User: My target is a surface-adhesin protein E-like domain-containing protein from Betaproteobacteria.

Target sequence: MTRLLRCLPLVLFCHAASAQWEMLGRNEDLRLFVDRGTVQRDGDVATLWQLVDYTSAQWVGAMTVMSVHQRVEYDCAARRTRTVAGAAYSEQMGRGRQVFTEKVANPEWVAIPAGGTGEALWKIACGAQ

Starting minibinder: DDEDKAIFFLKIIITTYYAMVTLGKDDDESSEEAKKEILEEMKKAYGGMDPRVKRVLEQMLSQ

Predicted starting complex, target first:
């Protein structure tokens, strides 16, 4: 079943690929995923896309959201993270209607403690460090 | 409406950060003290920028 063709100009192959979501953890409210294929690095900052998938509908006014894509930056020199943008979706796993998007005007860095999913994400983003 | 979206997205940032720090640390356990430390750090980082973020953080801390 092919759903969506999307060519990325920076990829040598114009493939419409589904995101390759890898689950990194969950609690009773949400599951957290990463798409390793979205990692891009510019100096000491790496960027990737994460997905939060909710177990129940989240209300935003009269609208409902079941999942959120987040574009997240990682500081590879200082083990910090910040979210810079995202898109909210009406169905799980980024499916359904895009309810809204948001760009963070002045994103703030926050430290990533050792020993959790945040450190794992930092290692994924920053790679062979 | 736009205010609701902005507040929701800030909540997403905070809950995602909380999950990033607490998931994968010994089973599915999360300590109340670690939870509060993390939310206080988020409050320092984001609370001074937008009063609505402070409100979200306070709600989560009172959980």
């Amino acid at each position: 079943m092919t759903r969506l063709l999307r060519c990325l100009p920076l990829v040598l192959f114009c493939h419409a690929a589904s995101a390759q979501w890898e689950m990194l953890g969950r609690n009773e409210d949400l599951r957290l995923f990463v798409d390793r294929g979205t990692v891009q690095r510019d100096g000491d900052v790496a960027t990737l896309w994460q997905l939060v998938d909710y177990t129940s509908a989240q209300w935003v006014g009269a609208m409902t959201v079941m999942s959120v894509h987040q574009r997240v930056e990682y500081d590879c020199a200082a083990r910090r993270t910040r979210t810079v943008a995202g898109a909210a979706y009406s169905e799980q796993m980024g499916r359904g209607r895009q309810v809204f998007t948001e760009k963070v005007a002045n994103p703030e860095w926050v430290a990533i403690p050792a020993g959790g999913t945040g450190e794992a994400l930092w290692k994924i983003a920053c790679g062979a460090q | 409406d736009d205010e609701d979206k902005a507040i929701f997205f800030l909540k997403i940032i905070i809950t995602t950060y909380y999950a990033m720090v607490t998931l994968g640390k010994d089973d599915d356990e999360s300590s109340e003290e670690a939870k509060k430390e993390i939310l206080e750090e988020m409050k320092k980082a984001y609370g001074g920028m937008d009063p609505r973020v402070k409100r979200v953080l306070e709600q989560m801390l009172s959980q």

How does the binder sit?

Model: Mostly along its first helix. Binder F8 lies among target Q58, V60, V65 and F100, while binder F9 covers neighboring strands. Binder T16 hydrogen-bonds to target Q70, and binder Y17 to the backbone of target A111. Binder M20 and the following loop meet the region around target T117, and the second helix touches target E108 and V110. All structures and outcomes here are computed, not measured.

User: Binder L23 touches target G25, R26, N27 and L32, with backbone hydrogen bonds to T117. If we make L23F, do we lose affinity?

Model: No, predicted affinity is kept. The ring adds target L30, but the T117 bonds disappear and binder K25 loses contacts, so gains and losses may cancel. The starting design remains the running best.

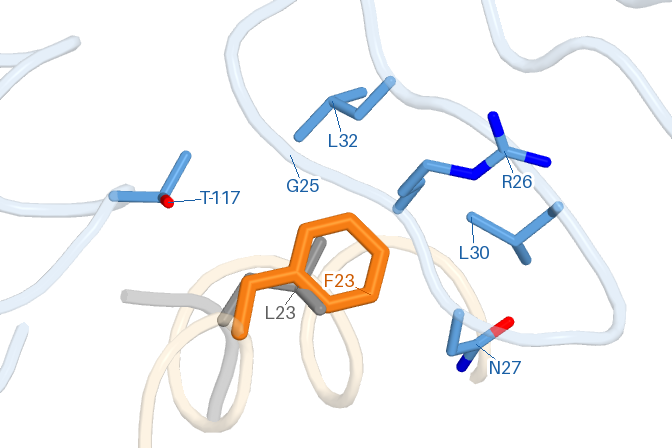
L23F beside target G25, R26, N27, L30, L32 and T117, with the old side chain gray, the new one orange and target residues blue. The close-ups each come from a single predicted structure, whose polar contacts are dashed; the discussion ignores those that don't recur across predictions.

User: Binder I12 rests against target V68 and Q70. I'm worried I12A might wreck binding. Should I be?

Model: No, it is predicted to enhance it. Alanine only grazes target Y54 and Q70, but binder F9 now reaches target V68 and Q70. The smaller side chain probably makes room for that ring. This candidate becomes the running best.

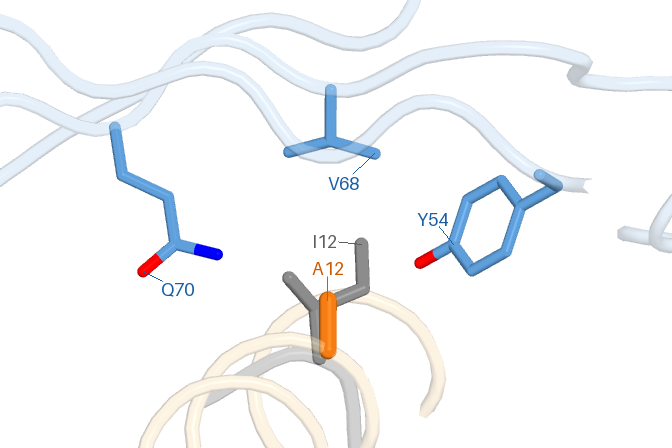
I12A beside target Y54, V68 and Q70.

User: Binder D4 grazes target V60 and G61, M20 contacts target Y74, G118 and L121, and L23 meets target G25, R26 and T117. Tell me whether D4F, M20Y and L23A together affect binding.

Model: They seem to: predicted binding weakens greatly. Y20 hydrogen-bonds to target Q50 and Y74, F4 gains nothing, and A23 loses a bond to target T117. Tyrosine may be too bulky here despite its new bonds, though no replacement is isolated.

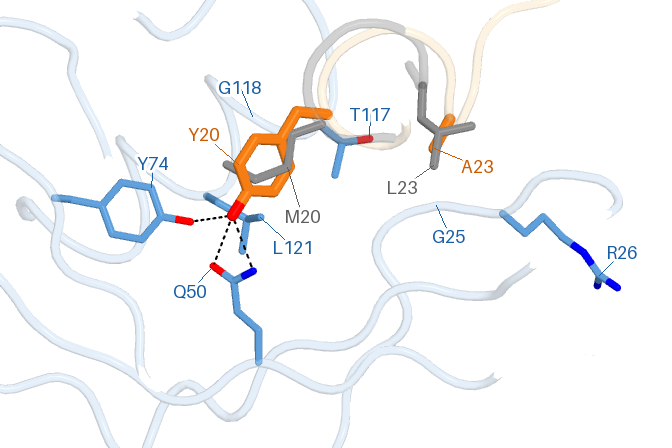
M20Y and L23A beside target G25, R26, Q50, Y74 and T117.

User: Binder I13 leans on target T83. Can I13V be regarded as beneficial for engaging the target?

Model: No, it is predicted to be inconsequential. Valine still reaches target T83, so isoleucine's extra carbon seems dispensable.

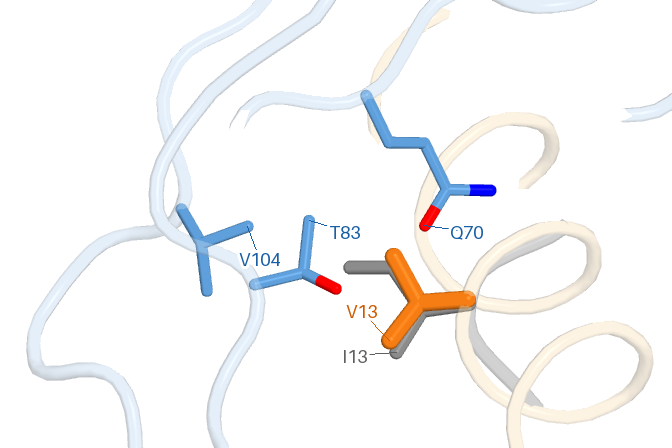
I13V beside target Q70, T83 and V104.

User: Binder K5 lies against target F100. If we make K5Q, do we lose affinity?

Model: No, modelled affinity holds. Glutamine keeps that contact, which apparently needs no positive charge.

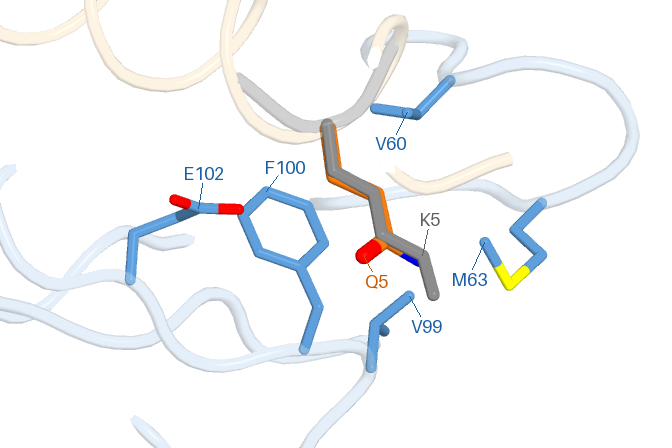
K5Q beside target M63, F100 and E102.

User: Binder Y17 touches target T81 and V110 besides bonding to A111, V21 meets target P113, and L23 meets target G25, R26 and T117. Should I worry that Y17H, V21I and L23A might wreck binding?

Model: No, they leave predicted binding about the same. H17 keeps only target V110, I21 grazes target P113, and A23 keeps only target G25. New contacts elsewhere may compensate, including a hydrogen bond from binder A12's backbone to target Q70.

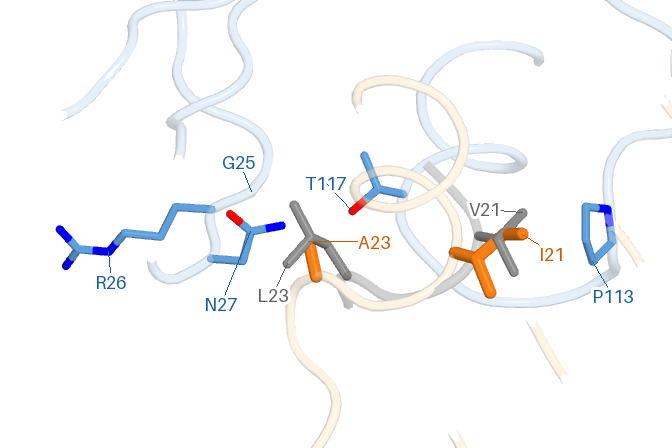
L23A and V21I beside target G25, R26, P113 and T117.

User: Binder F8 nestles among target Q58, V60, V65, V68 and F100, A19 skims target N27 and L30, and M20 contacts target Y74, G118 and L121. Tell me whether F8A, A19K and M20Q affect binding.

Model: They seem to: computed binding weakens sharply. The pose shifts, with A8 retaining only target V60, K19 touching target L30, and Q20 hydrogen-bonding to target Q50. Removing the ring from its hydrophobic patch is a plausible cause, but the other replacements could contribute.

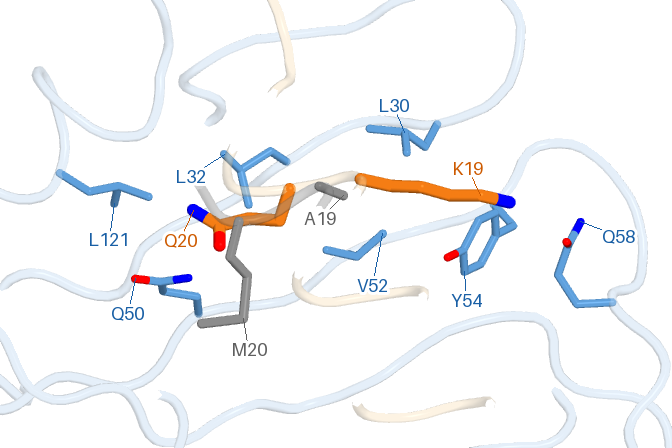
M20Q and A19K beside target L30, L32, Q50 and L121, with the old binder laid onto the new pose.

User: Binder K5 touches target F100, A19 skims target N27 and L30, and V21 meets target P113. Can K5H, A19F and V21D be regarded as beneficial?

Model: No, the combination is predicted to be detrimental. H5 and D21 keep their partners and F19 spreads over target G25, R26, N27, L30 and L32, but binder T16 and M20 lose packing against target Q70 and Y74, respectively. The ring may displace the helix, or aspartate may suit the nonpolar proline poorly.

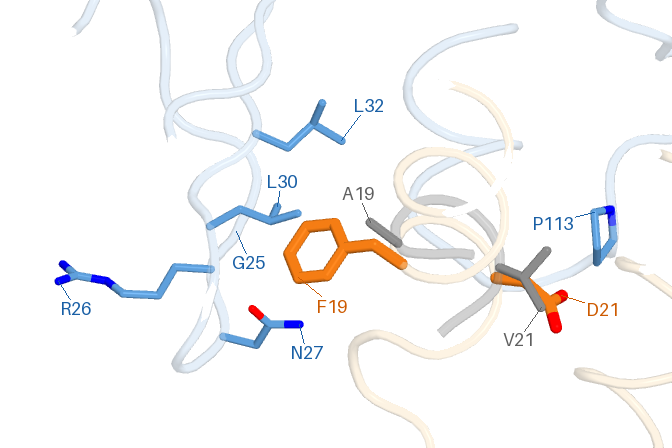
A19F and V21D beside target N27, L30, L32 and P113.

User: Binder Y18 only brushes target N27, and G24 brushes target G116 and T117. If we make Y18D and G24L, do we lose affinity?

Model: Yes, predicted affinity falls steeply. The binder cannot be placed reliably, so there are no contacts to explain it. Perhaps the loop needs glycine's small size and flexibility, or aspartate destabilizes the helix.

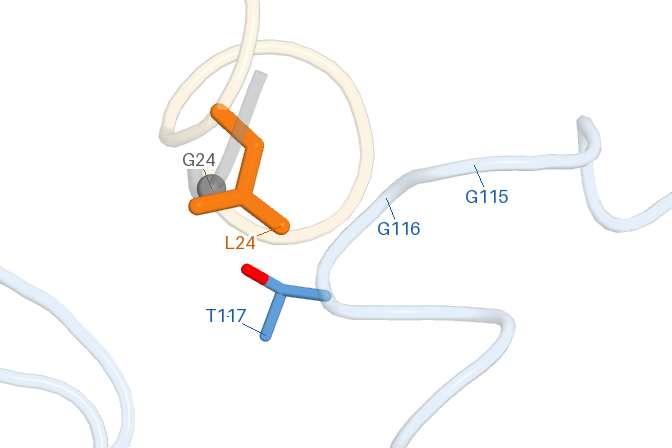
G24L beside target G115, G116 and T117.

User: Binder F8 fills the patch around target V60, G24 brushes target G116 and T117, and K35 has no stable partner. I'm worried F8Y, G24A and K35Y might wreck binding. Should I be?

Model: Yes, binding is predicted to worsen. Contacts at those positions are unchanged, but binder F9 loses target V68 and Q70. The added hydroxyl at position 8 or the lost glycine might disturb the fit; this candidate cannot separate the effects.

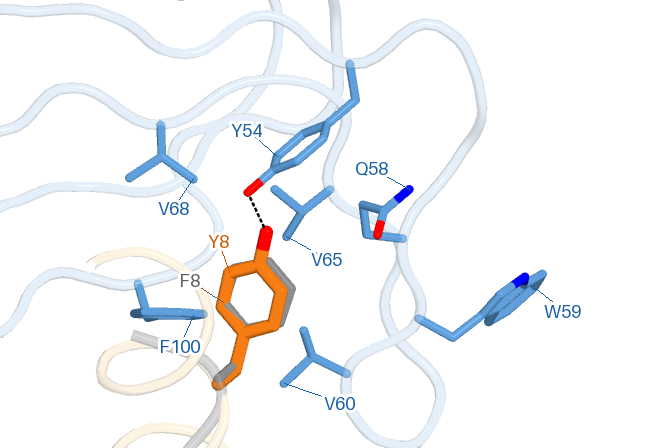
F8Y beside target Q58, V60, V65, V68 and F100.

User: Binder D4 grazes target V60 and G61, Y18 brushes target N27, and K25 lies along target G115 and G116. Tell me whether D4E, Y18H and K25R affect binding.

Model: They don't appear to in the prediction. R25 hydrogen-bonds to the backbone of target A114 and G115, E4 still only grazes, and H18 has no lasting contact. Such bonds may gain little over bonds to water.

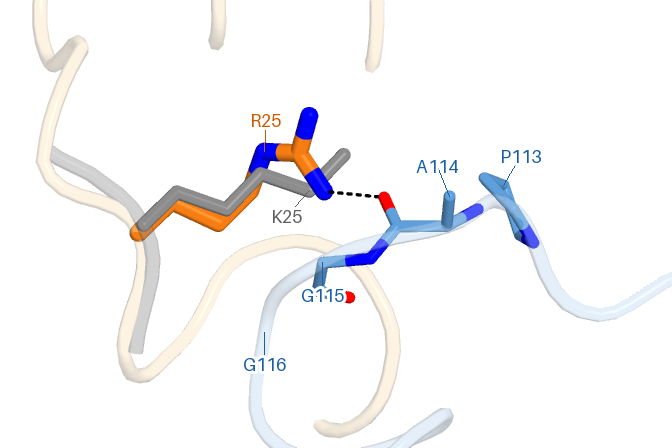
K25R beside target P113, A114, G115 and G116.

User: Binder F9 spans target V68, Q70, T83, A85, G86, E102 and V104, while D4 grazes target V60 and G61. Can D4S with F9L be regarded as beneficial?

Model: No, the pair is computed to be inconsequential. S4 stays marginal, and L9 keeps only target G86, E102 and V104. Binder F8 gains target W59, which may offset the smaller footprint.

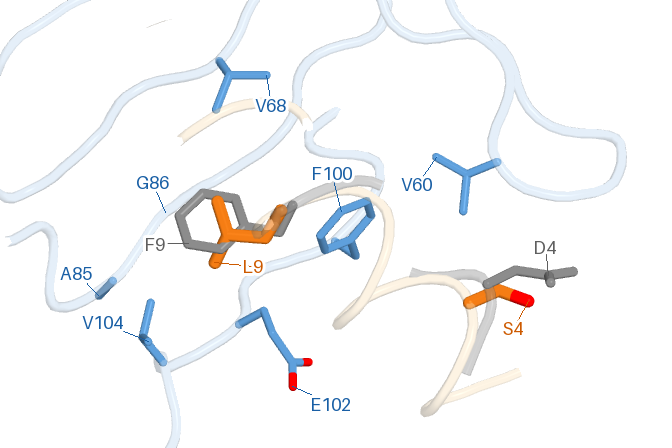
F9L and D4S beside target V60, G86, E102 and V104.

User: Binder S30 sits in a loop without lasting target contact. If we make S30T, do we lose affinity?

Model: No, affinity is expected to hold. Threonine finds no target partner either, which is probably why.

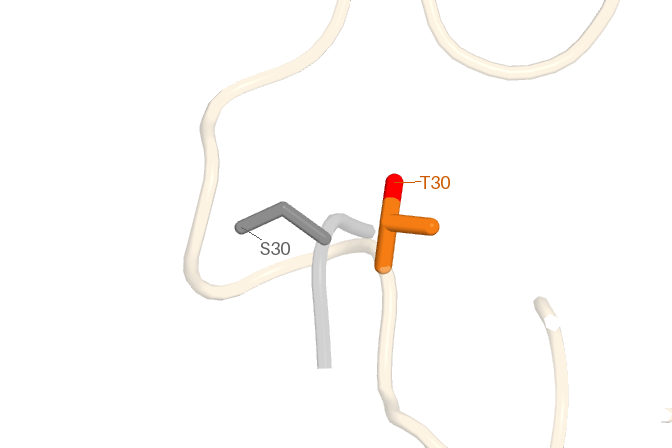
S30T, with the old binder laid onto the new pose and no target residue near enough to draw.

User: What about D4E with F9L, changing the light touch on target V60 and G61 and the broad contact around target G86? Should I worry about binding?

Model: No, predicted binding is left alone. E4 remains peripheral and L9 again keeps target G86, E102 and V104. Binder A6 gains target E102 and binder F8 gains target W59, again suggesting that neighbors compensate.

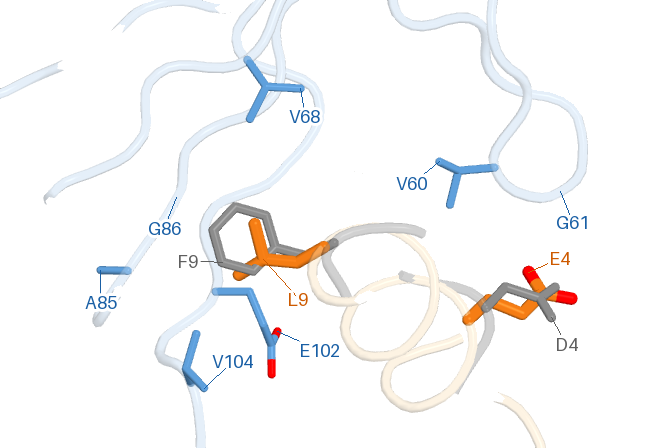
F9L and D4E beside target V60, G61, G86, E102 and V104.

User: Binder F8 and F9 cover the patches around target V60 and G86, and Y46 grazes target V110. Tell me whether F8H, F9L and Y46R affect binding.

Model: They seem to: modelled binding weakens. H8 keeps only target V60 and F100, L9 only target G86 and E102, and R46 has no stable partner. Since F9L is tolerated in other candidates, the smaller, more polar histidine is a likely cause, though Y46R is not excluded.

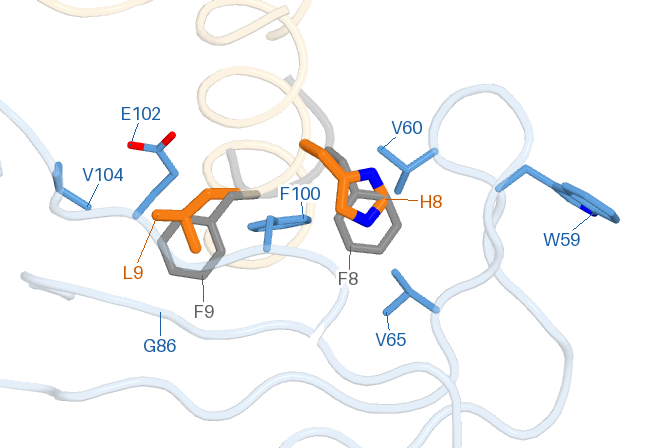
F9L and F8H beside target V60, V65, G86, F100 and E102.

User: Binder K5 touches target F100, and A19 skims target N27 and L30. Can K5E with A19V be regarded as beneficial?

Model: No, the predicted effect is negligible. V19 reaches target L30 and L32, and E5 touches target M63 and F100. Repulsion from nearby target E102 and lost contacts at binder M20 may cancel those gains.

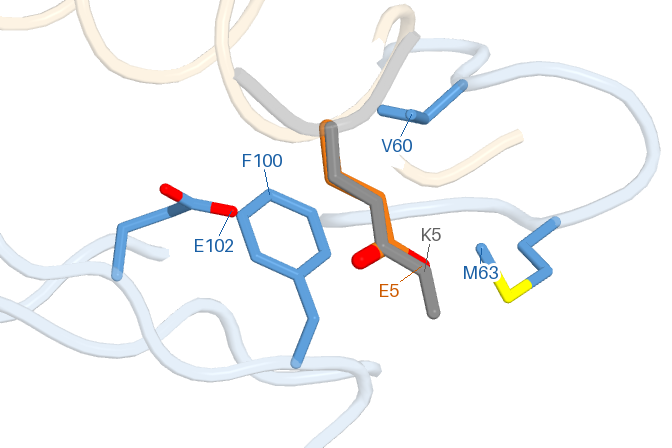
K5E beside target V60, M63, F100 and E102.

User: If we make K5Y at that same contact with target F100, do we lose affinity?

Model: No, computed affinity is kept. Tyrosine retains target F100 and adds V60 without evident benefit, suggesting a permissive position. The running best still carries only I12A.

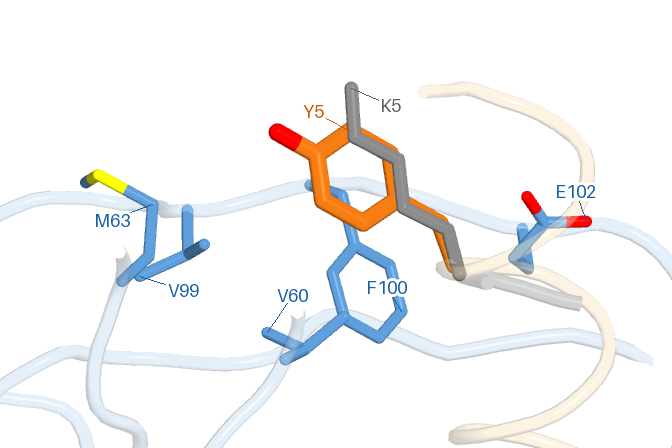
K5Y beside target V60, M63 and F100.

User: Binder K5 touches target F100, L23 meets target G25, R26 and T117, and S30 has no stable partner. I'm worried K5Q, L23I and S30L might wreck binding. Should I be?

Model: No, they are predicted to enhance it, and all three enter the running best. Q5 keeps target F100, I23 keeps target G25 and R26 without the T117 bonds, and the binder's new L30 has no lasting target contact. Binder A19 settles against target L30. K5Q alone is neutral, which points toward the loop replacements, but the contacts don't clearly explain the gain.

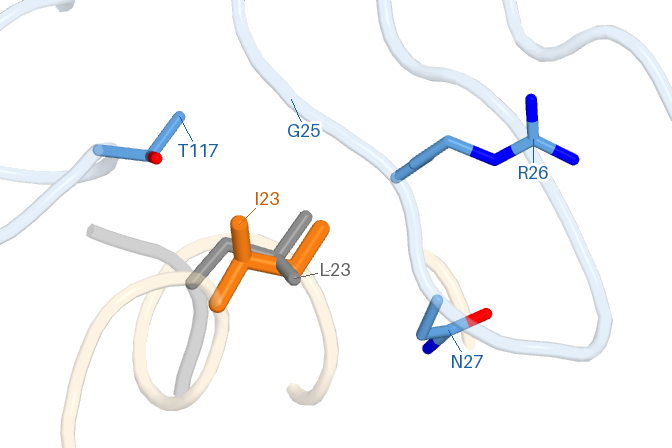
L23I beside target G25, R26, N27 and T117.

User: Binder M20 contacts target Y74, G118 and L121, while L57, in the third helix, has no stable target partner. Tell me whether M20Q with L57I affects binding.

Model: It seems to: predicted binding improves, making this the running best. Q20 lies against target T117, G118 and L121, giving up Y74 and a backbone bond to G118, while binder F8 gains target Y54 and V68. The helix may seat better, though neither replacement can be credited alone. M20Q also occurs in the much poorer candidate with F8A and A19K, so its surroundings probably matter.

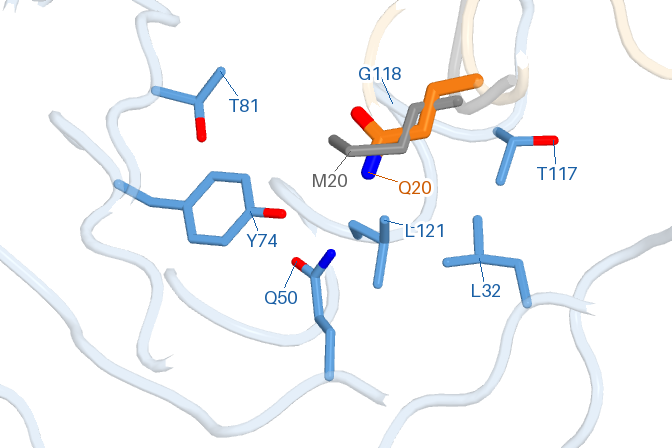
M20Q beside target Y74, T117, G118 and L121.

User: Which design is best overall?

Model: The one carrying K5Q, I12A, M20Q, L23I, S30L and L57I. It is predicted to bind far better than the start, with a confidently modelled interface.

Final sequence: DDEDQAIFFLKAIITTYYAQVTIGKDDDELSEEAKKEILEEMKKAYGGMDPRVKRVIEQMLSQ

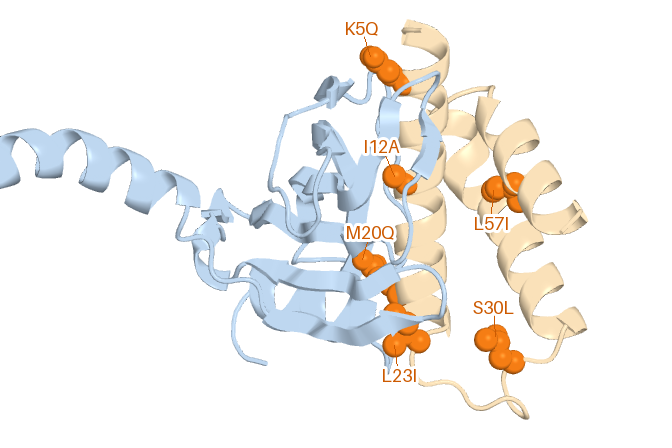
The final complex, with the target pale blue, the binder pale orange and side chains that differ from the start as orange spheres.

User: What does this target want from a binder?

Model: The predictions favor a helix with phenylalanine at binder position 8, filling the hydrophobic patch of target V60, V65, V68 and F100. Beside it, they favor phenylalanine or leucine at 9 and a small alanine at 12, the only replacement shown to help alone.

Further along, binder T16 and Y17 supply hydrogen bonds to target Q70 and A111, although the latter can be lost without predicted cost in one combination. Isoleucine or valine serves at binder positions 13 and 21. The best design has a flexible glutamine at 20, against the target's helix, and isoleucine at 23. Position 5 accepts varied chemistry.

The predictions disfavor every candidate that replaces binder F8 or G24, as well as those containing M20Y or A19F with V21D. Those replacements all come in combinations, so they are risks to avoid rather than proven causes. Extra contacts alone do not reliably improve predicted binding.